Interviewer: A tryptophan sits among the hydrophobic residues of this site on a CXXX repeat peptide modification system protein from Bacillales.

The target sequence is: MSEHSKSIEIYGQCVDDFEVSPFESVDMLHRRSTLEKAIQELNYEERMKLLSYDMQLIKNAKNMAKHIGEIYDFSLSEEPLSQWWWHLDKVANGNISFHLSPELESDVAI

The starting design, a minibinder of 69 residues, is: QIFRINIEELPLSNGLIHILARRLMEVAPENDEEARRLYSAVVEAVKRGDRDKAKRLLQRLFERVEELQ

Folding the sequences together gives this model.
Amino acid sequence: MSEHSKSIEIYGQCVDDFEVSPFESVDMLHRRSTLEKAIQELNYEERMKLLSYDMQLIKNAKNMAKHIGEIYDFSLSEEPLSQWWWHLDKVANGNISFHLSPELESDVAI
Amino acid sequence: QIFRINIEELPLSNGLIHILARRLMEVAPENDEEARRLYSAVVEAVKRGDRDKAKRLLQRLFERVEELQ
């Protein structure tokens, strides 16, 4: 088992855990950022597990934003919107909007 | 376990739909033309603001990627 596999399992335990303190839930956000940096090192099973846990976090975004929001001000997050886990308040409201779509796909392809 | 979450039920904005679609393409075999077609269709639906269609197409892309493994 690689170190990434264990970290993914810990992340998966955190995405729906509201019994821990909000500080531990913020630690989950830092863990997800570290996993993003390692994404190219993950095999298929690990990538699909991470994607499944990401979808669980998105499903829980309203409640998790409320939980973390007790000690963290999402409106002050300076992280890129592509790191959506640092913007769970916007995820919950359906308000993730940014300029990456045209630059990354259609404009580059031409 | 992957199908335990229905993508149409998620609170997905257009930006997040695009992010998830890109993640799926990073997992898909590079040569799969159907996955590429579905990805392009997701991006086009996002660009047109058709969120419901984009979410349905994202679900289909997700299913295609799973079939390929």
């Amino acid at each position: 088992m690689s170190e990434h596999s264990k970290s993914i399992e810990i992340y998966g335990q955190c995405v729906d855990d509201f019994e821990v303190s909000p500080f531990e839930s913020v630690d989950m956000l830092h863990r997800r950022s570290t996993l993003e940096k390692a994404i190219q090192e993950l095999n298929y099973e690990e990538r699909m597990k991470l994607l499944s846990y990401d979808m669980q976090l998105i499903k829980n975004a309203k409640n998790m934003a409320k939980h973390i929001g007790e000690i963290y001000d999402f409106s002050l997050s300076e992280e890129p919107l592509s790191q959506w886990w640092w913007h769970l308040d916007k995820v919950a409201n359906g308000n993730i909007s940014f300029h990456l779509s045209p630059e990354l796909e259609s404009d580059v392809a031409i | 376990q992957i199908f335990r979450i229905n993508i149409e039920e998620l609170p997905l904005s257009n930006g997040l739909i695009h992010i998830l679609a890109r993640r799926l393409m990073e997992v898909a075999p590079e040569n799969d033309e159907e996955a590429r077609r579905l990805y392009s269709a997701v991006v086009e639906a996002v660009k047109r603001g058709d969120r419901d269609k984009a979410k349905r197409l994202l679900q289909r892309l997700f299913e295609r990627v799973e079939e390929l493994q």

How do the two meet?

Designer: Mostly through the binder's opening loop and first helix, which passes that tryptophan, the target's Trp84. All the structures and outcomes here are computed predictions, untested by experiment.

Interviewer: Does Ile5Gln, in the binder's opening loop, gain or lose affinity relative to the start?

Designer: Neither, as predicted, so the starting design remains the running best. Glutamine rests against the target's Met55 as isoleucine does, and its methylene groups may be enough for that contact. Elsewhere, binder Ile19 loses touch with the target's Phe98.

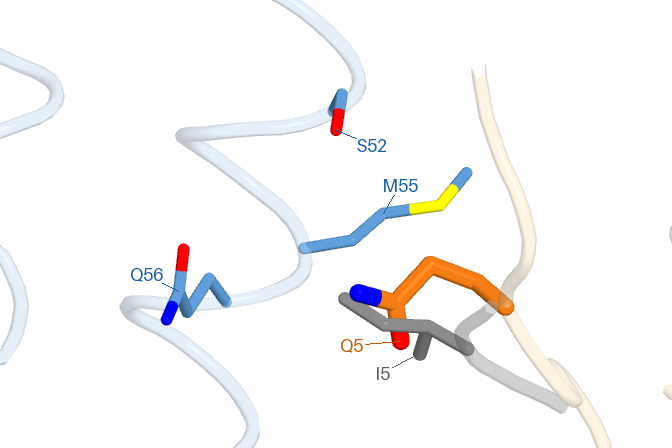
Ile5Gln beside target Ser52, Met55 and Gln56, with the old side chain gray, the new one orange and the target's residues blue. In every panel, a dashed line is a polar contact in that particular model; only those that persist from model to model count as bonds in the text.

Interviewer: Does Leu10Thr, further along that loop, strengthen or weaken the complex?

Designer: It weakens the modelled complex, so leucine stays. Threonine keeps leucine's contacts with target Met55 and Lys59 and adds Ile58, but binder Ile7 leaves target Met55 and binder Arg23 leaves target Ile39. A smaller, more polar side chain probably covers this greasy patch less well.

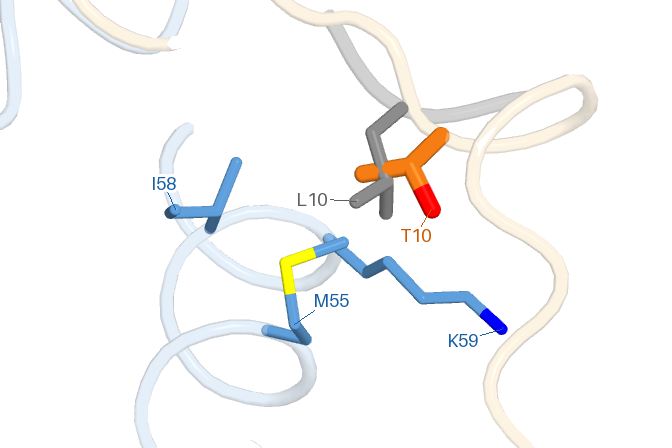
Leu10Thr with target Met55, Ile58 and Lys59.

Interviewer: Does Ile19Leu, in the first helix, improve affinity?

Designer: Yes, predicted affinity improves, and this variant becomes the running best. Isoleucine touches target Ser82 and Phe98, whereas leucine lies against Phe98 and Leu100. Binder Leu16 now reaches Phe98 too. Moving the branch away from the backbone seems to suit these hydrophobic partners, and leucine is generally more comfortable in a helix.

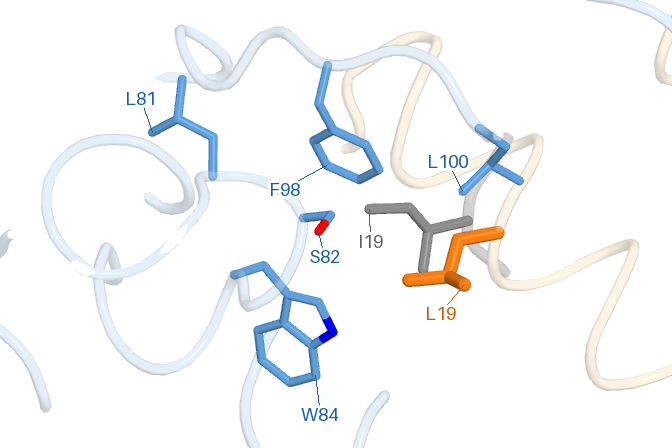
Ile19Leu among target Leu81, Ser82, Trp84, Phe98 and Leu100.

Interviewer: How would you categorise Leu20Met, next door: affinity-enhancing, affinity-reducing or affinity-neutral?

Designer: Affinity-neutral in the predictions, and it isn't kept. Leucine only grazes target Leu51, Met55 and Ile58, while methionine settles onto the first two. Binder Leu16 also gains target Ile58, and binder Glu26 forms a salt bridge with target Arg47. The contacts don't explain why no benefit follows.

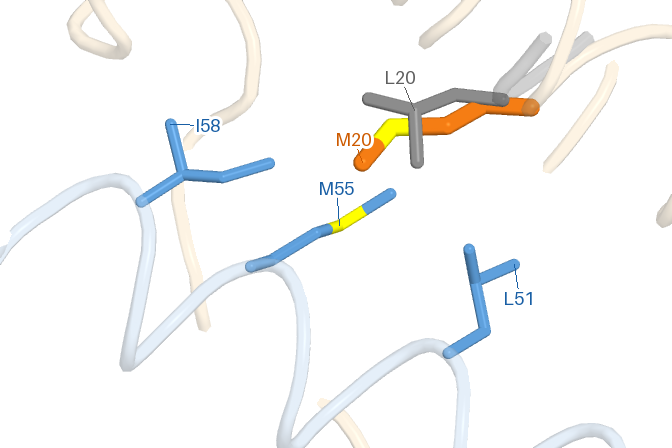
Leu20Met with target Leu51, Met55 and Ile58.

Interviewer: Back in the loop, does Leu10Phe gain or lose affinity against the running best?

Designer: Neither gain nor loss is predicted, so leucine remains. The ring adds target Ile58 to Met55 and Lys59, and binder Pro11 and Leu20 pick up contacts, but binder Ile7 and Leu12 lose theirs. Binder Arg23 switches its salt bridge from target Glu36 to Asp54. These exchanges may roughly cancel.

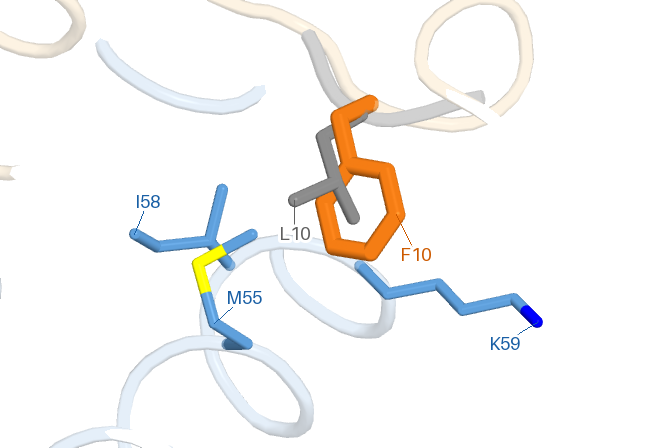
Leu10Phe with target Met55, Ile58 and Lys59.

Interviewer: Does Arg23Glu, in the first helix, strengthen or weaken the complex?

Designer: It is predicted to weaken it, and arginine stays. Arginine forms a salt bridge with target Glu36 and leans on Ile39, although the target's positive Arg32 is close. Glutamate hardly reaches target Ile39 or Leu51. Losing both bridge and packing probably outweighs a new pairing between binder Glu26 and target Arg47.

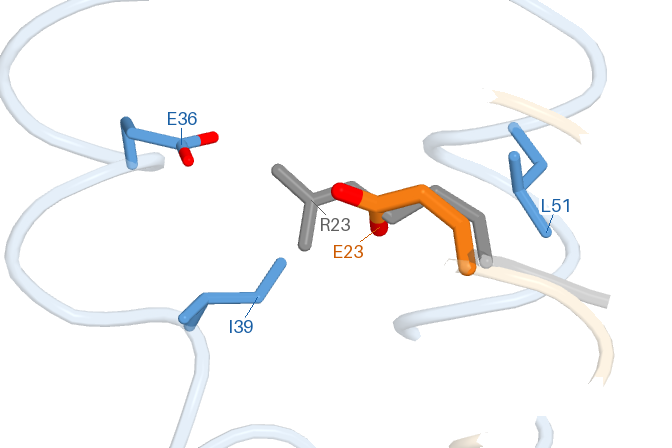
Arg23Glu with target Glu36, Ile39 and Leu51.

Interviewer: Does Arg23Val improve affinity?

Designer: No, computed affinity drops sharply, and the running best stands. Valine touches target Leu51 but gives up Glu36 and Ile39. Since an uncharged residue also fails here, the negative charge of glutamate is unlikely to be the whole story. I infer that arginine's reach and positive charge both matter.

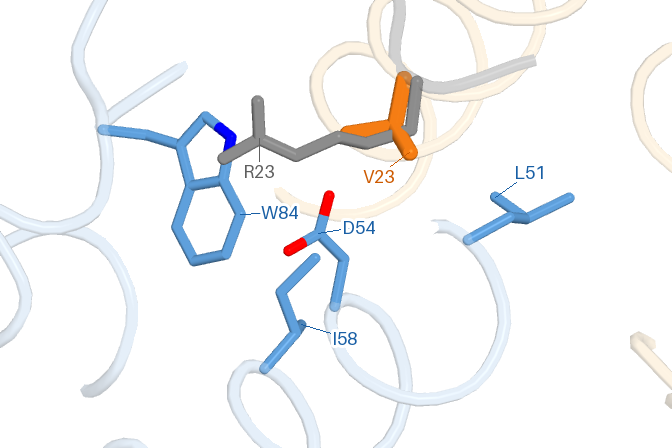
Arg23Val, with the old binder laid onto the new pose, near target Leu51, Asp54, Ile58 and Trp84.

Interviewer: How would you categorise Leu16Glu, early in the same helix?

Designer: Strongly affinity-reducing, by prediction, so it is dropped. Leucine nestles among the target's Trp84, Val91, Ile96 and Phe98. The glutamate variant can't be placed reliably on the target, so I can't describe its contacts. The likely problem is the cost of taking a charge out of water and into a hydrophobic pocket.

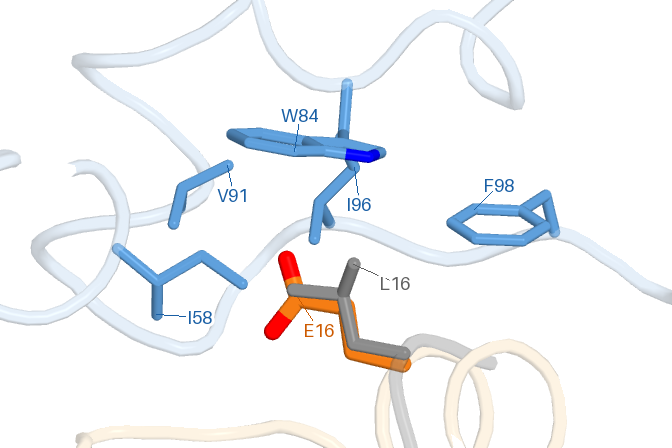
Leu16Glu, laid onto the earlier design's pose, with target Ile58, Trp84, Val91, Ile96 and Phe98.

Interviewer: Does Ser13Pro, in the loop just before that helix, gain or lose affinity?

Designer: It loses a great deal of predicted affinity, so serine stays. Both residues touch target Ile96, but only serine makes a hydrogen bond to its backbone. Proline has neither a hydroxyl nor an amide hydrogen to donate, which plausibly explains the loss. Binder Leu16 also trades target Ile96 for Ile58.

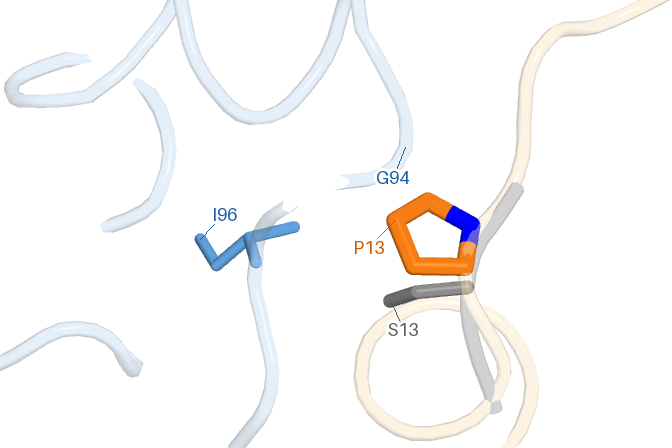
Ser13Pro with target Gly94 and Ile96.

Interviewer: Does Glu26Trp, late in the first helix, strengthen or weaken the complex?

Designer: It does neither in the model and isn't carried forward. Glutamate only brushes target Arg47, while tryptophan lies against Arg47 and Ile39. The pose shifts, giving binder His18, Leu20 and Gln69 new contacts, while binder Ile7 and Leu10 come off target Met55. The gains may be paid for in the loop.

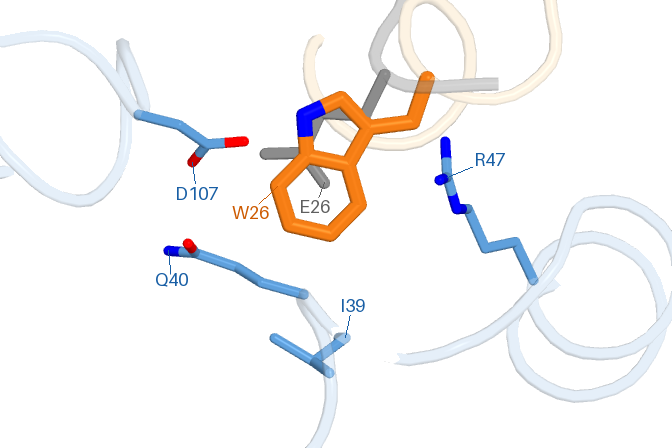
Glu26Trp with target Ile39, Gln40, Arg47 and Asp107.

Interviewer: Does the neighbouring mutation, Val27Ile, improve affinity?

Designer: Yes, affinity is expected to improve, and it joins Ile19Leu in the running best. Both side chains meet the target's Tyr44, Arg47 and Met48, so the extra carbon may simply fill the same space more snugly. Binder Glu66 also comes into contact with target Met48.

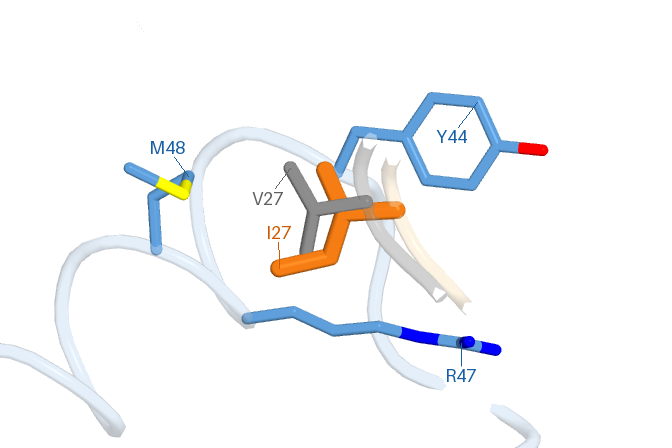
Val27Ile with target Tyr44, Arg47 and Met48.

Interviewer: Which category fits Arg22Lys, midway along that helix?

Designer: Affinity-neutral, as computed, so arginine remains. Either residue rests on target Leu100. Both offer a long aliphatic stem with a positive tip, which is presumably why one can stand in for the other.

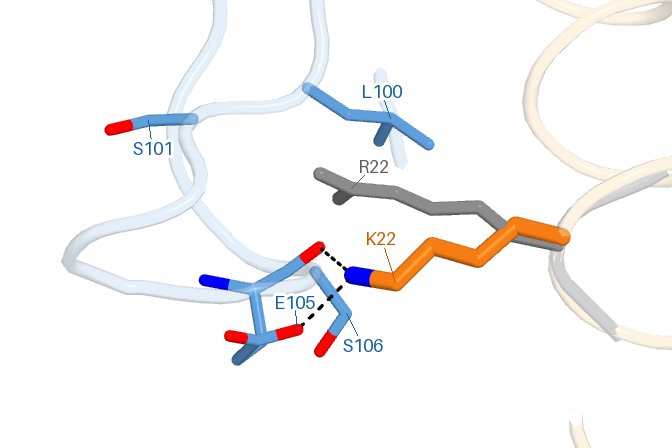
Arg22Lys with target Leu100, Ser101, Glu105 and Ser106.

Interviewer: Does Gly15Pro, at the start of the first helix, gain or lose affinity?

Designer: It gains predicted affinity and is added to the running best. Glycine scarcely meets target Phe98, whereas proline's ring sits against it. Binder Ile2 gains target Tyr53, binder Ser13 gains target Asn95, and binder His18 hydrogen-bonds to target Asp107, though binder Leu16 loses target Val91 and Phe98. Proline often suits a helix's first turn, so it may add rigidity as well as packing.

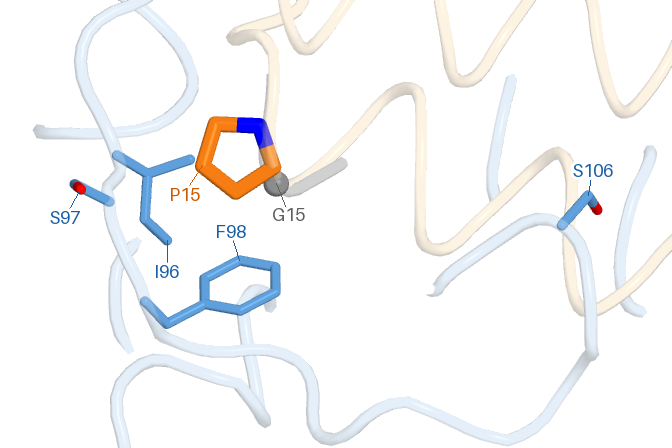
Gly15Pro with target Ile96, Ser97, Phe98 and Ser106.

Interviewer: Does Leu10Glu, in the opening loop, strengthen or weaken the complex?

Designer: It greatly weakens the modelled complex and is discarded. Glutamate still touches target Lys59 and adds a hydrogen bond to its backbone, but abandons Met55. Binder Leu16 regains target Val91 and Phe98, while binder Ile2 and Ser13 lose packing. As with threonine, a polar group seems a poor replacement for leucine's hydrophobic surface.

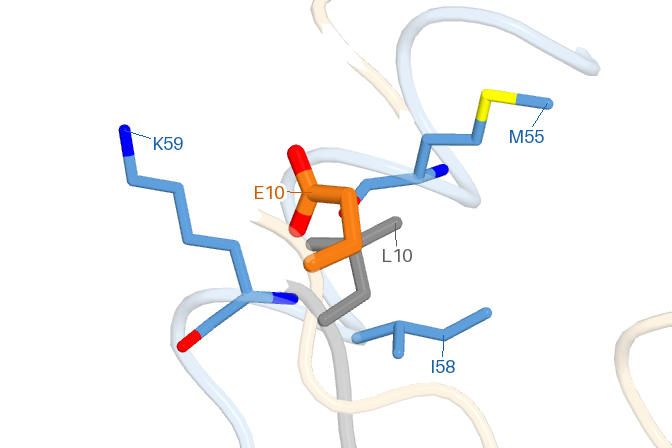
Leu10Glu with target Met55, Ile58 and Lys59.

Interviewer: How would you categorise Glu66Gly, in the binder's third helix?

Designer: Affinity-neutral in the predictions, leaving the running best unchanged. Glutamate lies against target Met48, and glycine all but loses that contact. This suggests it contributes little and is probably not the source of the gain from Val27Ile.

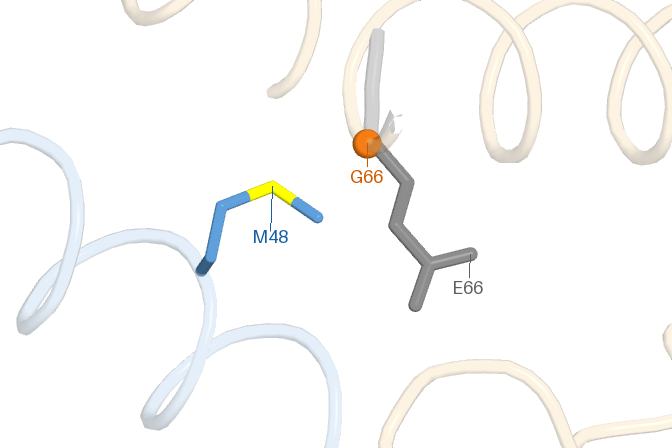
Glu66Gly with target Met48.

Interviewer: With Ile27 and Pro15 now in the binder, does Leu10Phe gain or lose affinity?

Designer: This time it loses predicted affinity, so leucine stays. Phenylalanine meets the same target residues, Met55 and Lys59, and binder Arg23 adds target Leu51. However, binder Ile2 leaves target Tyr53 and binder Ser13 leaves target Asn95. Both contacts arrive with Gly15Pro, which may be why a mutation tolerated earlier now carries a cost.

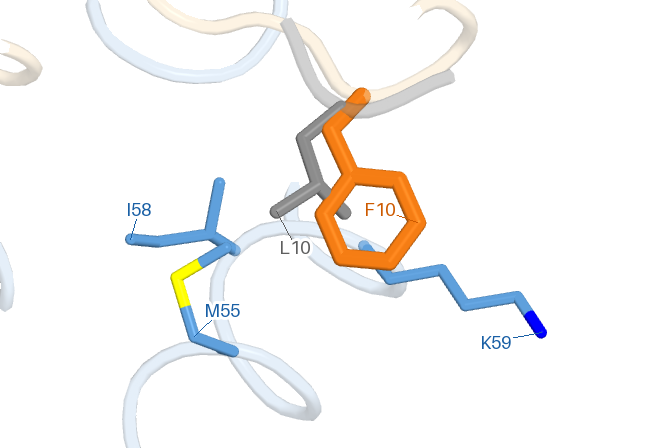
Leu10Phe beside target Met55, Ile58 and Lys59.

Interviewer: Which design is best overall?

Designer: The one combining Gly15Pro, Ile19Leu and Val27Ile. It is predicted to bind far better than the start, and its interface is modelled with confidence.

Its sequence is: QIFRINIEELPLSNPLIHLLARRLMEIAPENDEEARRLYSAVVEAVKRGDRDKAKRLLQRLFERVEELQ

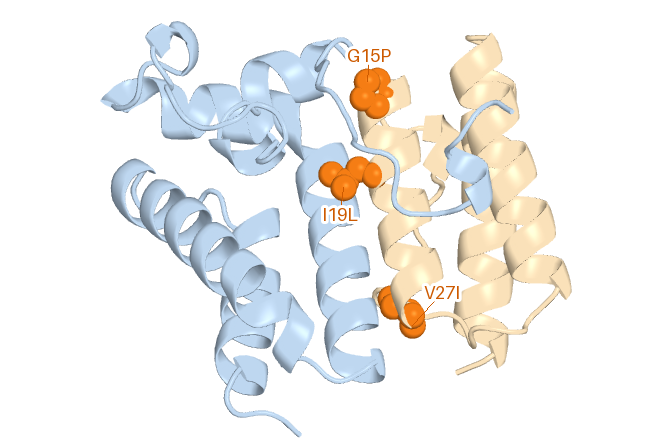
The whole final complex, with the target pale blue, the binder pale orange and the side chains that differ from the start as orange spheres.

Interviewer: What does this target want from a binder?

Designer: The predictions favor closely fitted hydrophobic side chains along the binder's first helix: proline at 15 against target Phe98, leucine at 16 beside target Trp84, leucine at 19 against target Phe98 and Leu100, and isoleucine at 27 among target Tyr44, Arg47 and Met48. At binder position 10, facing target Met55 and Lys59, they favor leucine, with an aromatic ring at best matching it.

They also favor two polar anchors on the binder: Ser13, hydrogen-bonded to the backbone of target Ile96, and Arg23, paired with target Glu36. The mutations tried at binder positions 5, 20, 22, 26 and 66 make little predicted difference, even where they add contacts. What the predictions argue against is glutamate at 10 or 16, threonine at 10, proline at 13, and a short or acidic side chain at 23.